Side-chain swaps in an antibody Fv against acyl carrier protein

The starting design is an antibody Fv modelled with its three heavy-chain CDR loops against a largely helical face of its target, an acyl carrier protein from Enterobacteriaceae. Nothing here has been assayed: the structures and all effects on binding are a model's predictions.

Target sequence: MNNEEALSVIKNIIFEVNGTPVNDINPNDSLITKLAMDSVELIEFLIRLEEFGVKISESQLTDALTVERISQMIVK

Starting design: VH: EVQLVESGGGLVQPGGSLRLSCAASGFTLRDHIIHWVRQAPGKGLEWVASIILILGATYYADSVKGRFTISADTSKNTAYLQMNSLRAEDTAVYYCAREVFETGRDRYRYLKYWGQGTLVTVSS VL: DIQMTQSPSSLSASVGDRVTITCRASQDVGFNVAWYQQKPGKAPKLLIYSATILQSGVPSRFSGSRSGTDFTLTISSLQPEDFATYYCQQFGSGSLIGTFGQGTKVEIK

This is the structural model for those sequences.
């Protein structure tokens, strides 16, 4: 899928898990600091990403992990 | 059927160490939140530590920070609580519990599955 | 940390009485409160989650309510098998792991 499609997929997962409206999600938003995903939301989000072939390592799950960084992992 | 079985409790001297095990069956530890909750004789429930394997995250109560370490071995589907520098006030029944949660619109969290508990006695 | 202040610490009641137990959270936790029953020598058993939702298999005489940061467990007509200790637990926002109230022992007169 292309980058625009990947961003759309990720924003929809975030909406389903965290309740943040898709239009309020920006590519440079951090999952942890800006979107404020809590522990259970992160678990569900990461499990959903694995359905798209993306596995986030413990070391990658930091304040620097943004929506667009994840979209780049899906496009590959 | 989801089951949790604690083991490794016993009598230990102050300053000693003990490792508790929580053997899980009927689910995969990686995708869940596991807690240790203790109860001193005649006292209430006190949360001790938690592990979330998929996040690589651990959390500790202030009363045990620096002395206790929660970990897990996914190949054995078992969580552990390493207890060092034990004190008399650590005397308790130690339970492991699995959290049930849902996200989104119908959000909830609670501890549904509990083991039978294992007794730790810290005494001279 | 979010503190849960539970009251009373104990009470005595007769079969058929209405029993009310309260917990106050030190900050807003939304509806993220669970109530547990524990009998001697046993692990706690979930009664209520999301402050008000009765767990499957729990008798309808149990109910929960929320008013701001105040949470209430009510037993509408106490039965002999309700003789136990009750705990609230909060699961507030963020990555915090839930803390328990200190418990309420319900004794039958």
């Amino acid at each position: 899928m292309n980058n625009e499609e990947a961003l759309s997929v990720i924003k929809n997962i975030i909406f389903e898990v965290n309740g943040t409206p898709v239009n309020d999600i920006n590519p440079n938003d951090s999952l942890i600091t800006k979107l404020a995903m809590d522990s259970v939301e992160l678990i569900e989000f990461l499990i959903r990403l694995e359905e798209f072939g993306v596995k986030i390592s413990e070391s990658q799950l930091t304040d620097a992990l943004t929506v667009e960084r994840i979209s780049q992992m899906i496009v590959k | 059927e989801v089951q949790l079985v604690e083991s490794g409790g016993g009598l230990v001297q102050p300053g000693g160490s003990l490792r508790l095990s929580c053997a899980a069956s009927g689910f995969t530890l990686r995708d869940h939140i596991i807690h240790w909750v203790r109860q001193a004789p005649g006292k209430g429930l006190e949360w001790v530590a938690s592990i979330i394997l998929i996040l690589g995250a651990t959390y500790y109560a202030d009363s045990v920070k620096g002395r206790f370490t929660i970990s897990a071995d996914t190949s054995k589907n078992t969580a552990y609580l390493q207890m060092n520098s034990l004190r008399a006030e650590d005397t308790a029944v130690y339970y492991c519990a699995r959290e049930v949660f849902e996200t989104g619109r119908d959000r909830y969290r609670y501890l549904k599955y509990w083991g039978q508990g294992t007794l730790v006695t810290v005494s001279s | 940390d979010i503190q849960m202040t539970q009251s009373p610490s104990s009470l005595s009641a007769s079969v058929g009485d209405r029993v009310t137990i309260t917990c106050r959270a030190s900050q807003d936790v939304g509806f993220n409160v669970a109530w547990y029953q524990q009998k001697p020598g046993k692990a706690p058993k979930l009664l209520i989650y999301s402050a008000t939702i009765l767990q499957s298999g729990v008798p309808s005489r149990f109910s929960g309510s929320r008013s701001g940061t105040d949470f209430t467990l009510t037993i509408s007509s106490l039965q002999p098998e309700d003789f136990a200790t009750y705990y609230c637990q909060q699961f507030g926002s963020g990555s915090l792991i839930g803390t328990f109230g200190q418990g309420t022992k319900v004794e039958i007169k």

Numbering runs sequentially along each chain and follows no antibody scheme. Target I43 lies at the centre of the site, surrounded by heavy-chain I33, I52, I54, L55 and F101, while nearby target V40 meets heavy-chain F101, T103 and R109. Acidic residues border this nonpolar patch: heavy-chain R30 pairs with target E50, and heavy-chain R107 with target D38 and E41. Each trial modifies the best design so far, the incumbent, and is compared with it.

Trial 1 swaps heavy-chain D to Y at position 31 and is predicted to be deleterious. Both side chains rest against target I47, and the tyrosine adds a hydrogen bond to target E50. Heavy-chain I54 and T103 also gain contacts, with target I47 and E44 respectively. These gains do not explain the setback, and D31 stays.

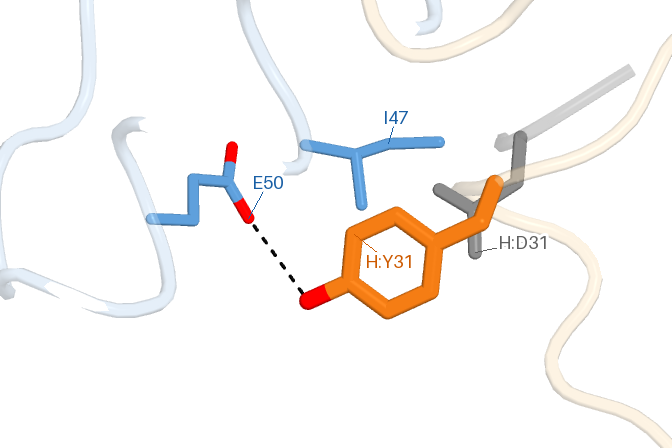
Heavy-chain D to Y at position 31 beside target I47 and E50, with the old side chain gray, the new one orange and target residues blue. In every panel, a dashed line is a polar contact in that particular model; only those that persist from model to model count as bonds in the text.

Trial 2, heavy-chain Y to K at position 110, is predicted to be beneficial. Neither residue at this CDR-H3 position holds a lasting contact with the target. Extra positive charge may suit the acidic surface from a distance, or the loop may settle differently. The K110 design becomes the incumbent.

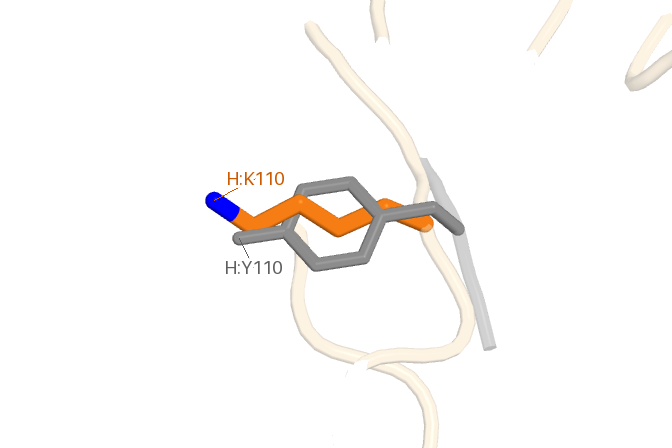
Heavy-chain Y to K at position 110, with no target residue near enough to draw.

Trial 3 combines heavy-chain I to Q at position 52 with G to A at position 104, and the pair is predicted to be strongly deleterious. Glutamine still touches target I43, but sets a polar amide against it. Heavy-chain G104 makes a backbone hydrogen bond to target V17; the alanine instead lies against target V40, E41 and E44, bonding to E44 through its backbone, while heavy-chain R105 takes over the V17 bond. Heavy-chain I54 trades target I43 for I47, F101 loses target I43, and L55 loses target L61. This suggests a shifted, looser hydrophobic core, though neither swap is isolated. Both are dropped.

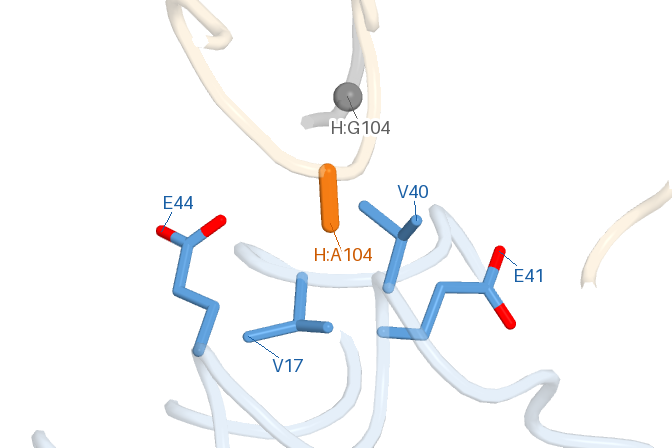
Heavy-chain G to A at position 104 with target V17, V40, E41 and E44, the old binder overlaid on the new pose.

In trial 4, heavy-chain G to K at position 56 together with light-chain G to Y at position 94 is predicted to be strongly deleterious. The glycines only graze target E58 and D38, respectively. The new lysine sits near target K55, the tyrosine merely brushes target I32, and heavy-chain T103 loses target V17. Charge repulsion or added bulk could be responsible, and the incumbent stands.

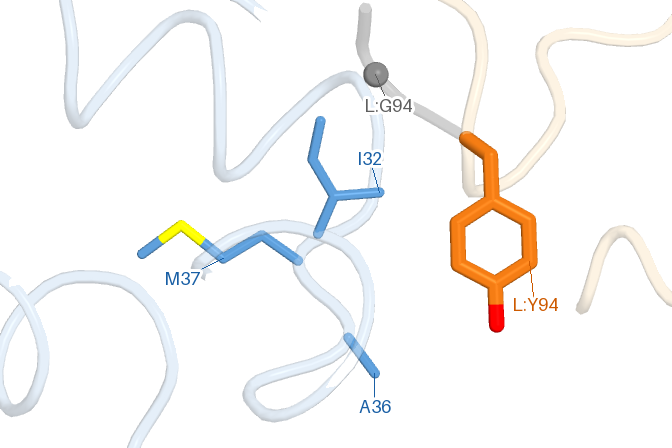
Light-chain G to Y at position 94 with target I32, A36 and M37, the old binder overlaid on the new pose.

Trial 5 makes two heavy-chain swaps, L to R at position 53 and T to V at position 103, and is predicted to be beneficial. Where leucine has no stable partner, arginine forms a salt bridge with target E58. Valine, about the size of threonine but with a methyl for its hydroxyl, keeps target V17, V40 and E41 and adds E44. The gain could come from the charge pair, the more nonpolar packing, or both. Both swaps carry forward.

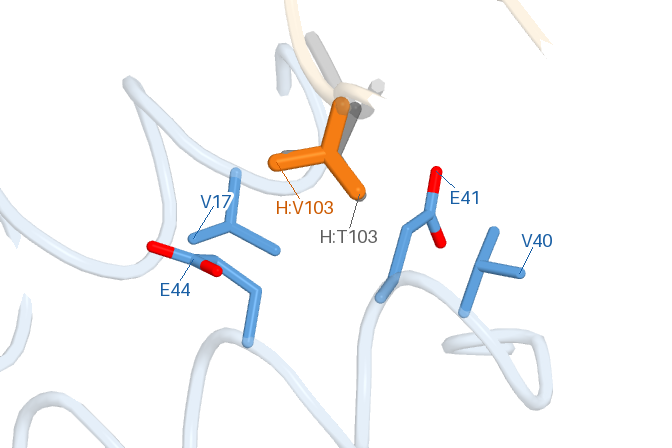
Heavy-chain T to V at position 103 with target V17, V40, E41 and E44.

Trial 6 pairs heavy-chain D to E at position 31 with L to W at position 55, a combination predicted to be strongly deleterious. In the incumbent, the aspartate touches target I47 and the leucine nestles among target S39, L42, I43, L46 and L61. The variant cannot be placed reliably, so its contacts are unknown. Tryptophan may be too large for the leucine's niche, but the longer acid could also contribute. Neither is kept.

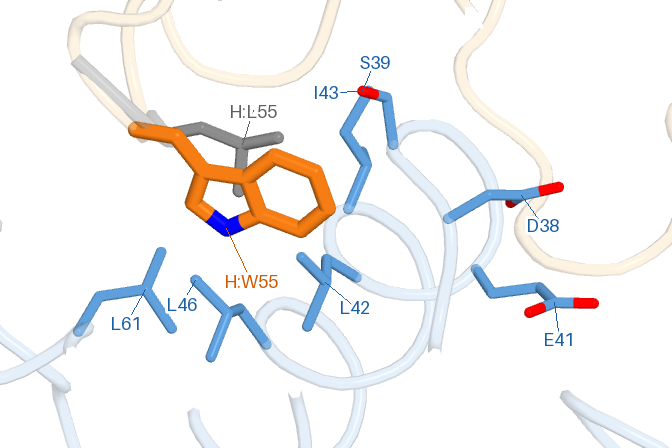
Heavy-chain L to W at position 55, overlaid on the earlier pose, with target D38, S39, E41, L42, I43, L46 and L61.

Trial 7, heavy-chain I to L at position 54, is predicted to be neutral. Leucine retains target I43 and L46 and also reaches I47, while heavy-chain R30 no longer lies near the like charge of target K55. This part of the helix seems to accept either isomer, and the incumbent keeps its isoleucine.

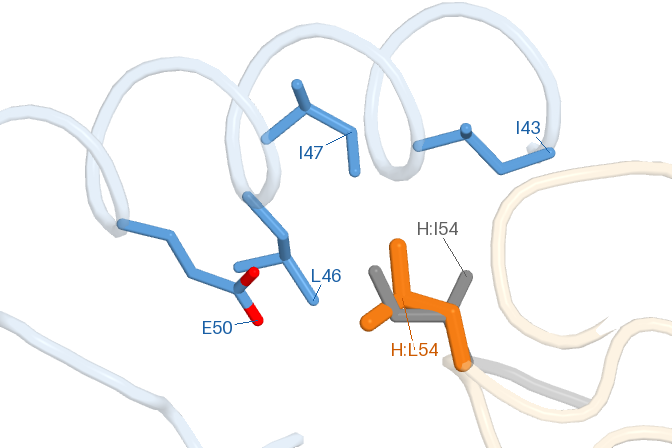
Heavy-chain I to L at position 54 with target I43, L46, I47 and E50.

In trial 8, heavy-chain R to S at position 30 plus G to S at position 56 is predicted to be strongly deleterious. The arginine bridges to target E50, despite lying near target K55, and the glycine skims target E58. No dependable binding arrangement emerges for the variant. Losing the salt bridge is a plausible cost, as is losing glycine's backbone freedom in CDR-H2. Both swaps are discarded.

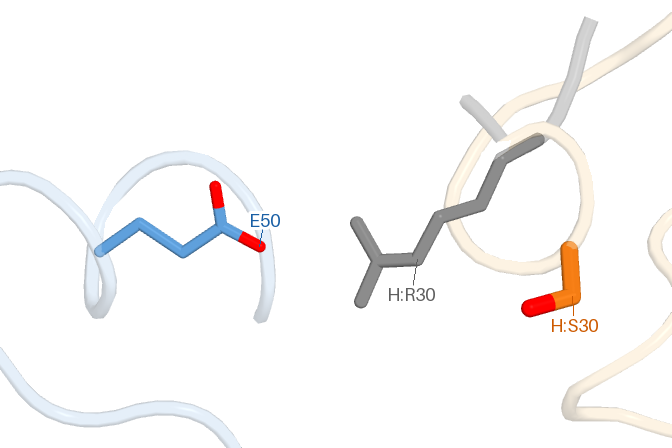
Heavy-chain R to S at position 30 with target E50.

Trial 9 takes heavy-chain L to F at position 55 and G to A at position 104, and is predicted to be strongly deleterious. The variant's placement is uncertain. Both swaps add bulk at close contacts, one at the leucine's niche by target L42 and L61, the other at the backbone bond to target V17. Either could spoil the fit, and the incumbent is unchanged.

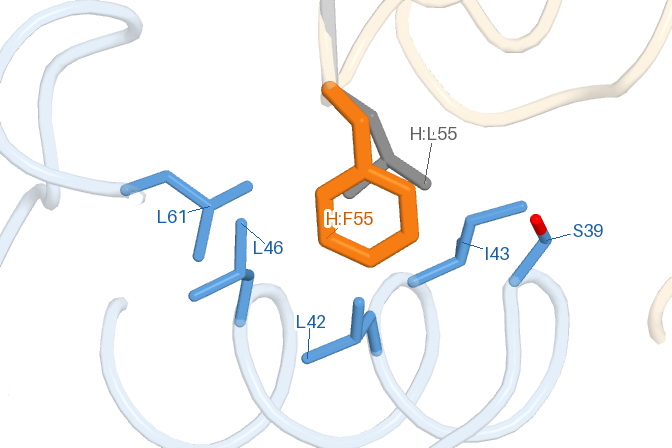
Heavy-chain L to F at position 55, overlaid on the earlier pose, with target S39, L42, I43, L46 and L61.

Trial 10 swaps heavy-chain G to D at position 56, which is predicted to be deleterious. Where glycine hardly meets target E58, aspartate presses a like charge against it, and the salt bridge from heavy-chain R53 to that glutamate disappears. Repulsion and the broken pair probably account for this result. The glycine stays.

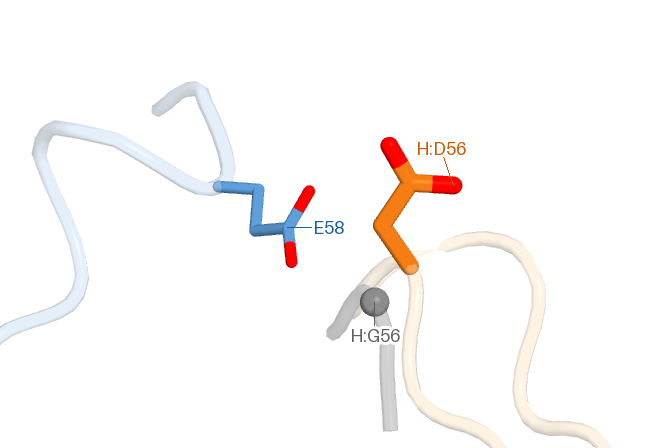
Heavy-chain G to D at position 56 with target E58.

In trial 11, light-chain G to Q at position 94 is predicted to be neutral. The glancing contact with target D38 goes, and glutamine finds no regular partner, so little seems lost or gained. The swap is not adopted.

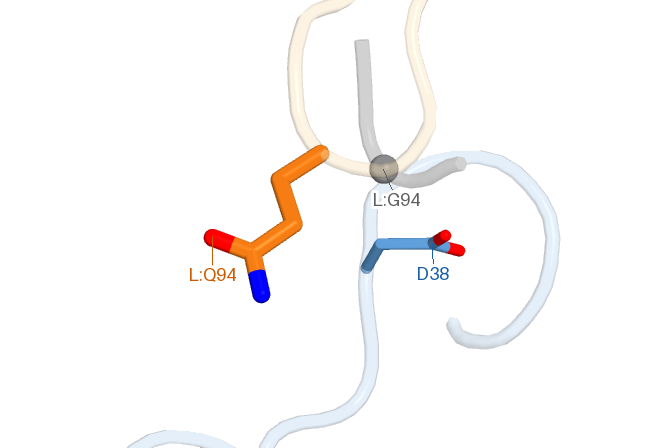
Light-chain G to Q at position 94 with target D38.

Trial 12 joins heavy-chain F to Y at position 101 with light-chain G to S at position 94 and is predicted to be deleterious. Tyrosine covers target V40 and I43 as phenylalanine does, while serine gives up the faint touch on target D38. The contacts show no clear cause, though a hydroxyl may be costly beside a nonpolar patch. The incumbent stands.

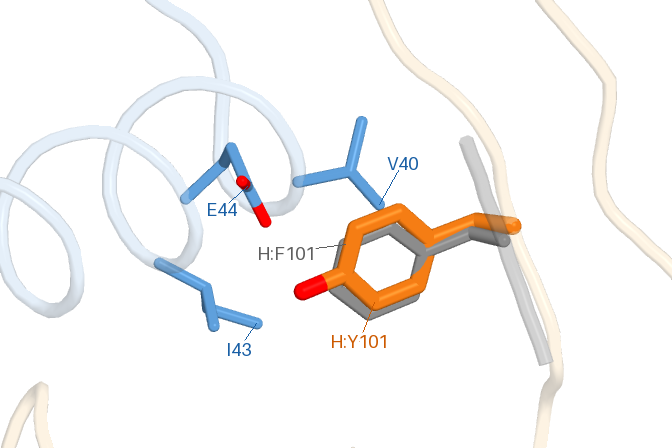
Heavy-chain F to Y at position 101 with target V40, I43 and E44.

Trial 13, heavy-chain I to Q at position 52 with G to Y at position 104, is predicted to be strongly deleterious. There is no trustworthy pose from which to read new contacts. The isoleucine against target I43 turns polar, and the glycine bonded to target V17 gains a large ring. The same two positions change in trial 3, so their shares remain unresolved. Neither swap is kept.

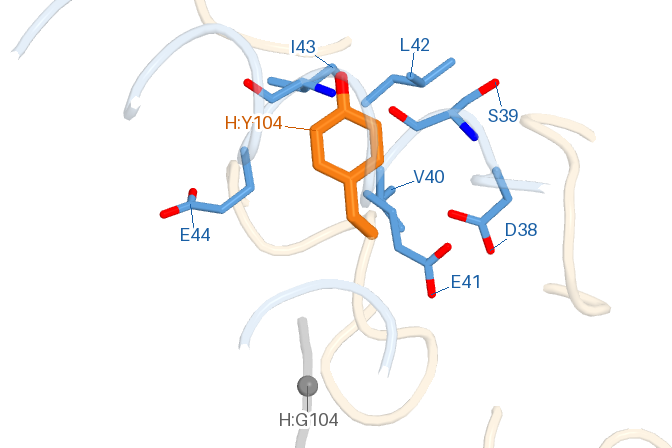
Heavy-chain G to Y at position 104, overlaid on the earlier pose, with target D38 through E44.

Trial 14 combines heavy-chain I to P at position 33 with light-chain L to D at position 96, and the pair is predicted to be beneficial. Proline preserves the nonpolar contact with target I43. The leucine scarcely reaches target S39, whereas aspartate hydrogen-bonds to it, and the incumbent's bond from heavy-chain Y59 to that serine is lost. A carboxylate may be the better partner, and proline may stiffen CDR-H1, but the effects cannot be separated. Both enter the incumbent.

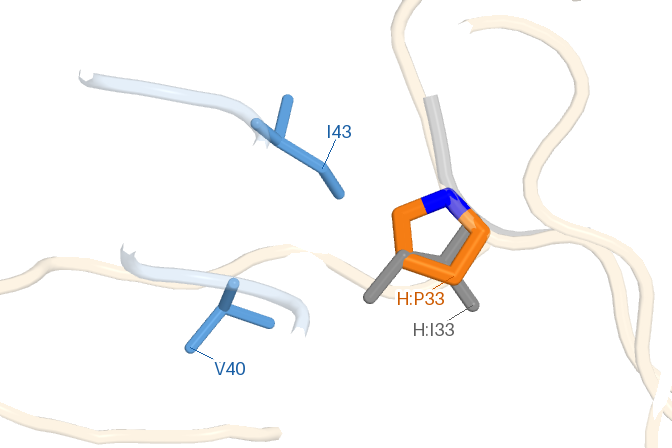
Heavy-chain I to P at position 33 with target V40 and I43.

In trial 15, heavy-chain L to T at position 55 plus R to M at position 109 is predicted to be strongly deleterious. The incumbent's leucine contacts target S39, L42, I43 and L61, and its arginine lies against target V40. The variant has no reliable placement. Threonine may be too short and polar for the niche, and methionine removes a positive charge near an acidic surface. Both are dropped.

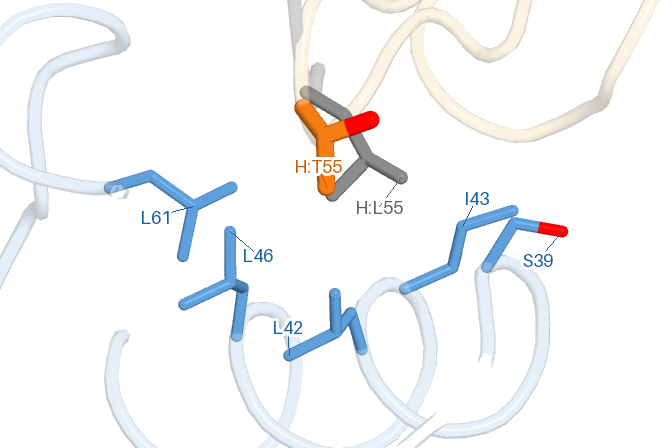
Heavy-chain L to T at position 55, overlaid on the earlier pose, with target S39, L42, I43, L46 and L61.

The best design overall comes from trial 14 and carries heavy-chain P33, R53, V103 and K110 with light-chain D96. It is predicted to be far better than the start, and its interface is modelled with confidence.

Final design: VH: EVQLVESGGGLVQPGGSLRLSCAASGFTLRDHPIHWVRQAPGKGLEWVASIIRILGATYYADSVKGRFTISADTSKNTAYLQMNSLRAEDTAVYYCAREVFEVGRDRYRKLKYWGQGTLVTVSS VL: DIQMTQSPSSLSASVGDRVTITCRASQDVGFNVAWYQQKPGKAPKLLIYSATILQSGVPSRFSGSRSGTDFTLTISSLQPEDFATYYCQQFGSGSDIGTFGQGTKVEIK

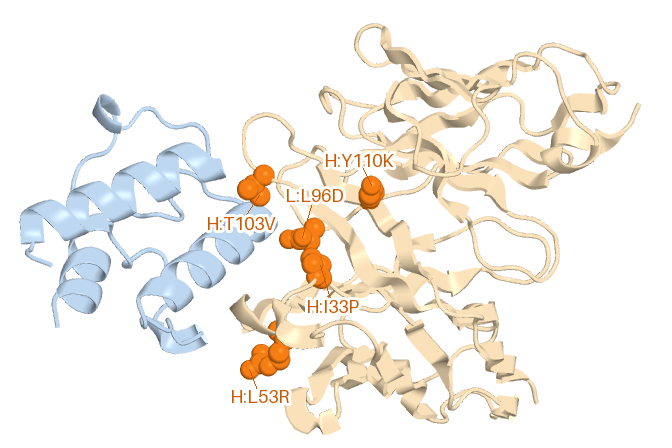
The whole final complex, with the target pale blue, the binder pale orange and side chains that differ from the start as orange spheres.

Against this target, the predictions favor a close nonpolar fit over target V40, I43, L46 and L61, supplied by heavy-chain P33, I52, L55, F101, V103 and either I or L at position 54. Around it they favor arginines facing acids: heavy-chain R30 with target E50, R53 with target E58, and R107 with target D38 and E41. The favored design also has heavy-chain G104 bonding to the backbone of target V17, a hydrogen-bond acceptor at light-chain 96 for target S39, and lysine at heavy-chain 110 away from direct contact.

The predictions argue against tyrosine at heavy-chain 31 and an acid at heavy-chain 56, beside target E58. They also disfavor every variant that replaces heavy-chain I52, L55 or G104, although those swaps always come in pairs. Extra contacts alone do not improve predicted binding; matching shape and charge appears to matter more.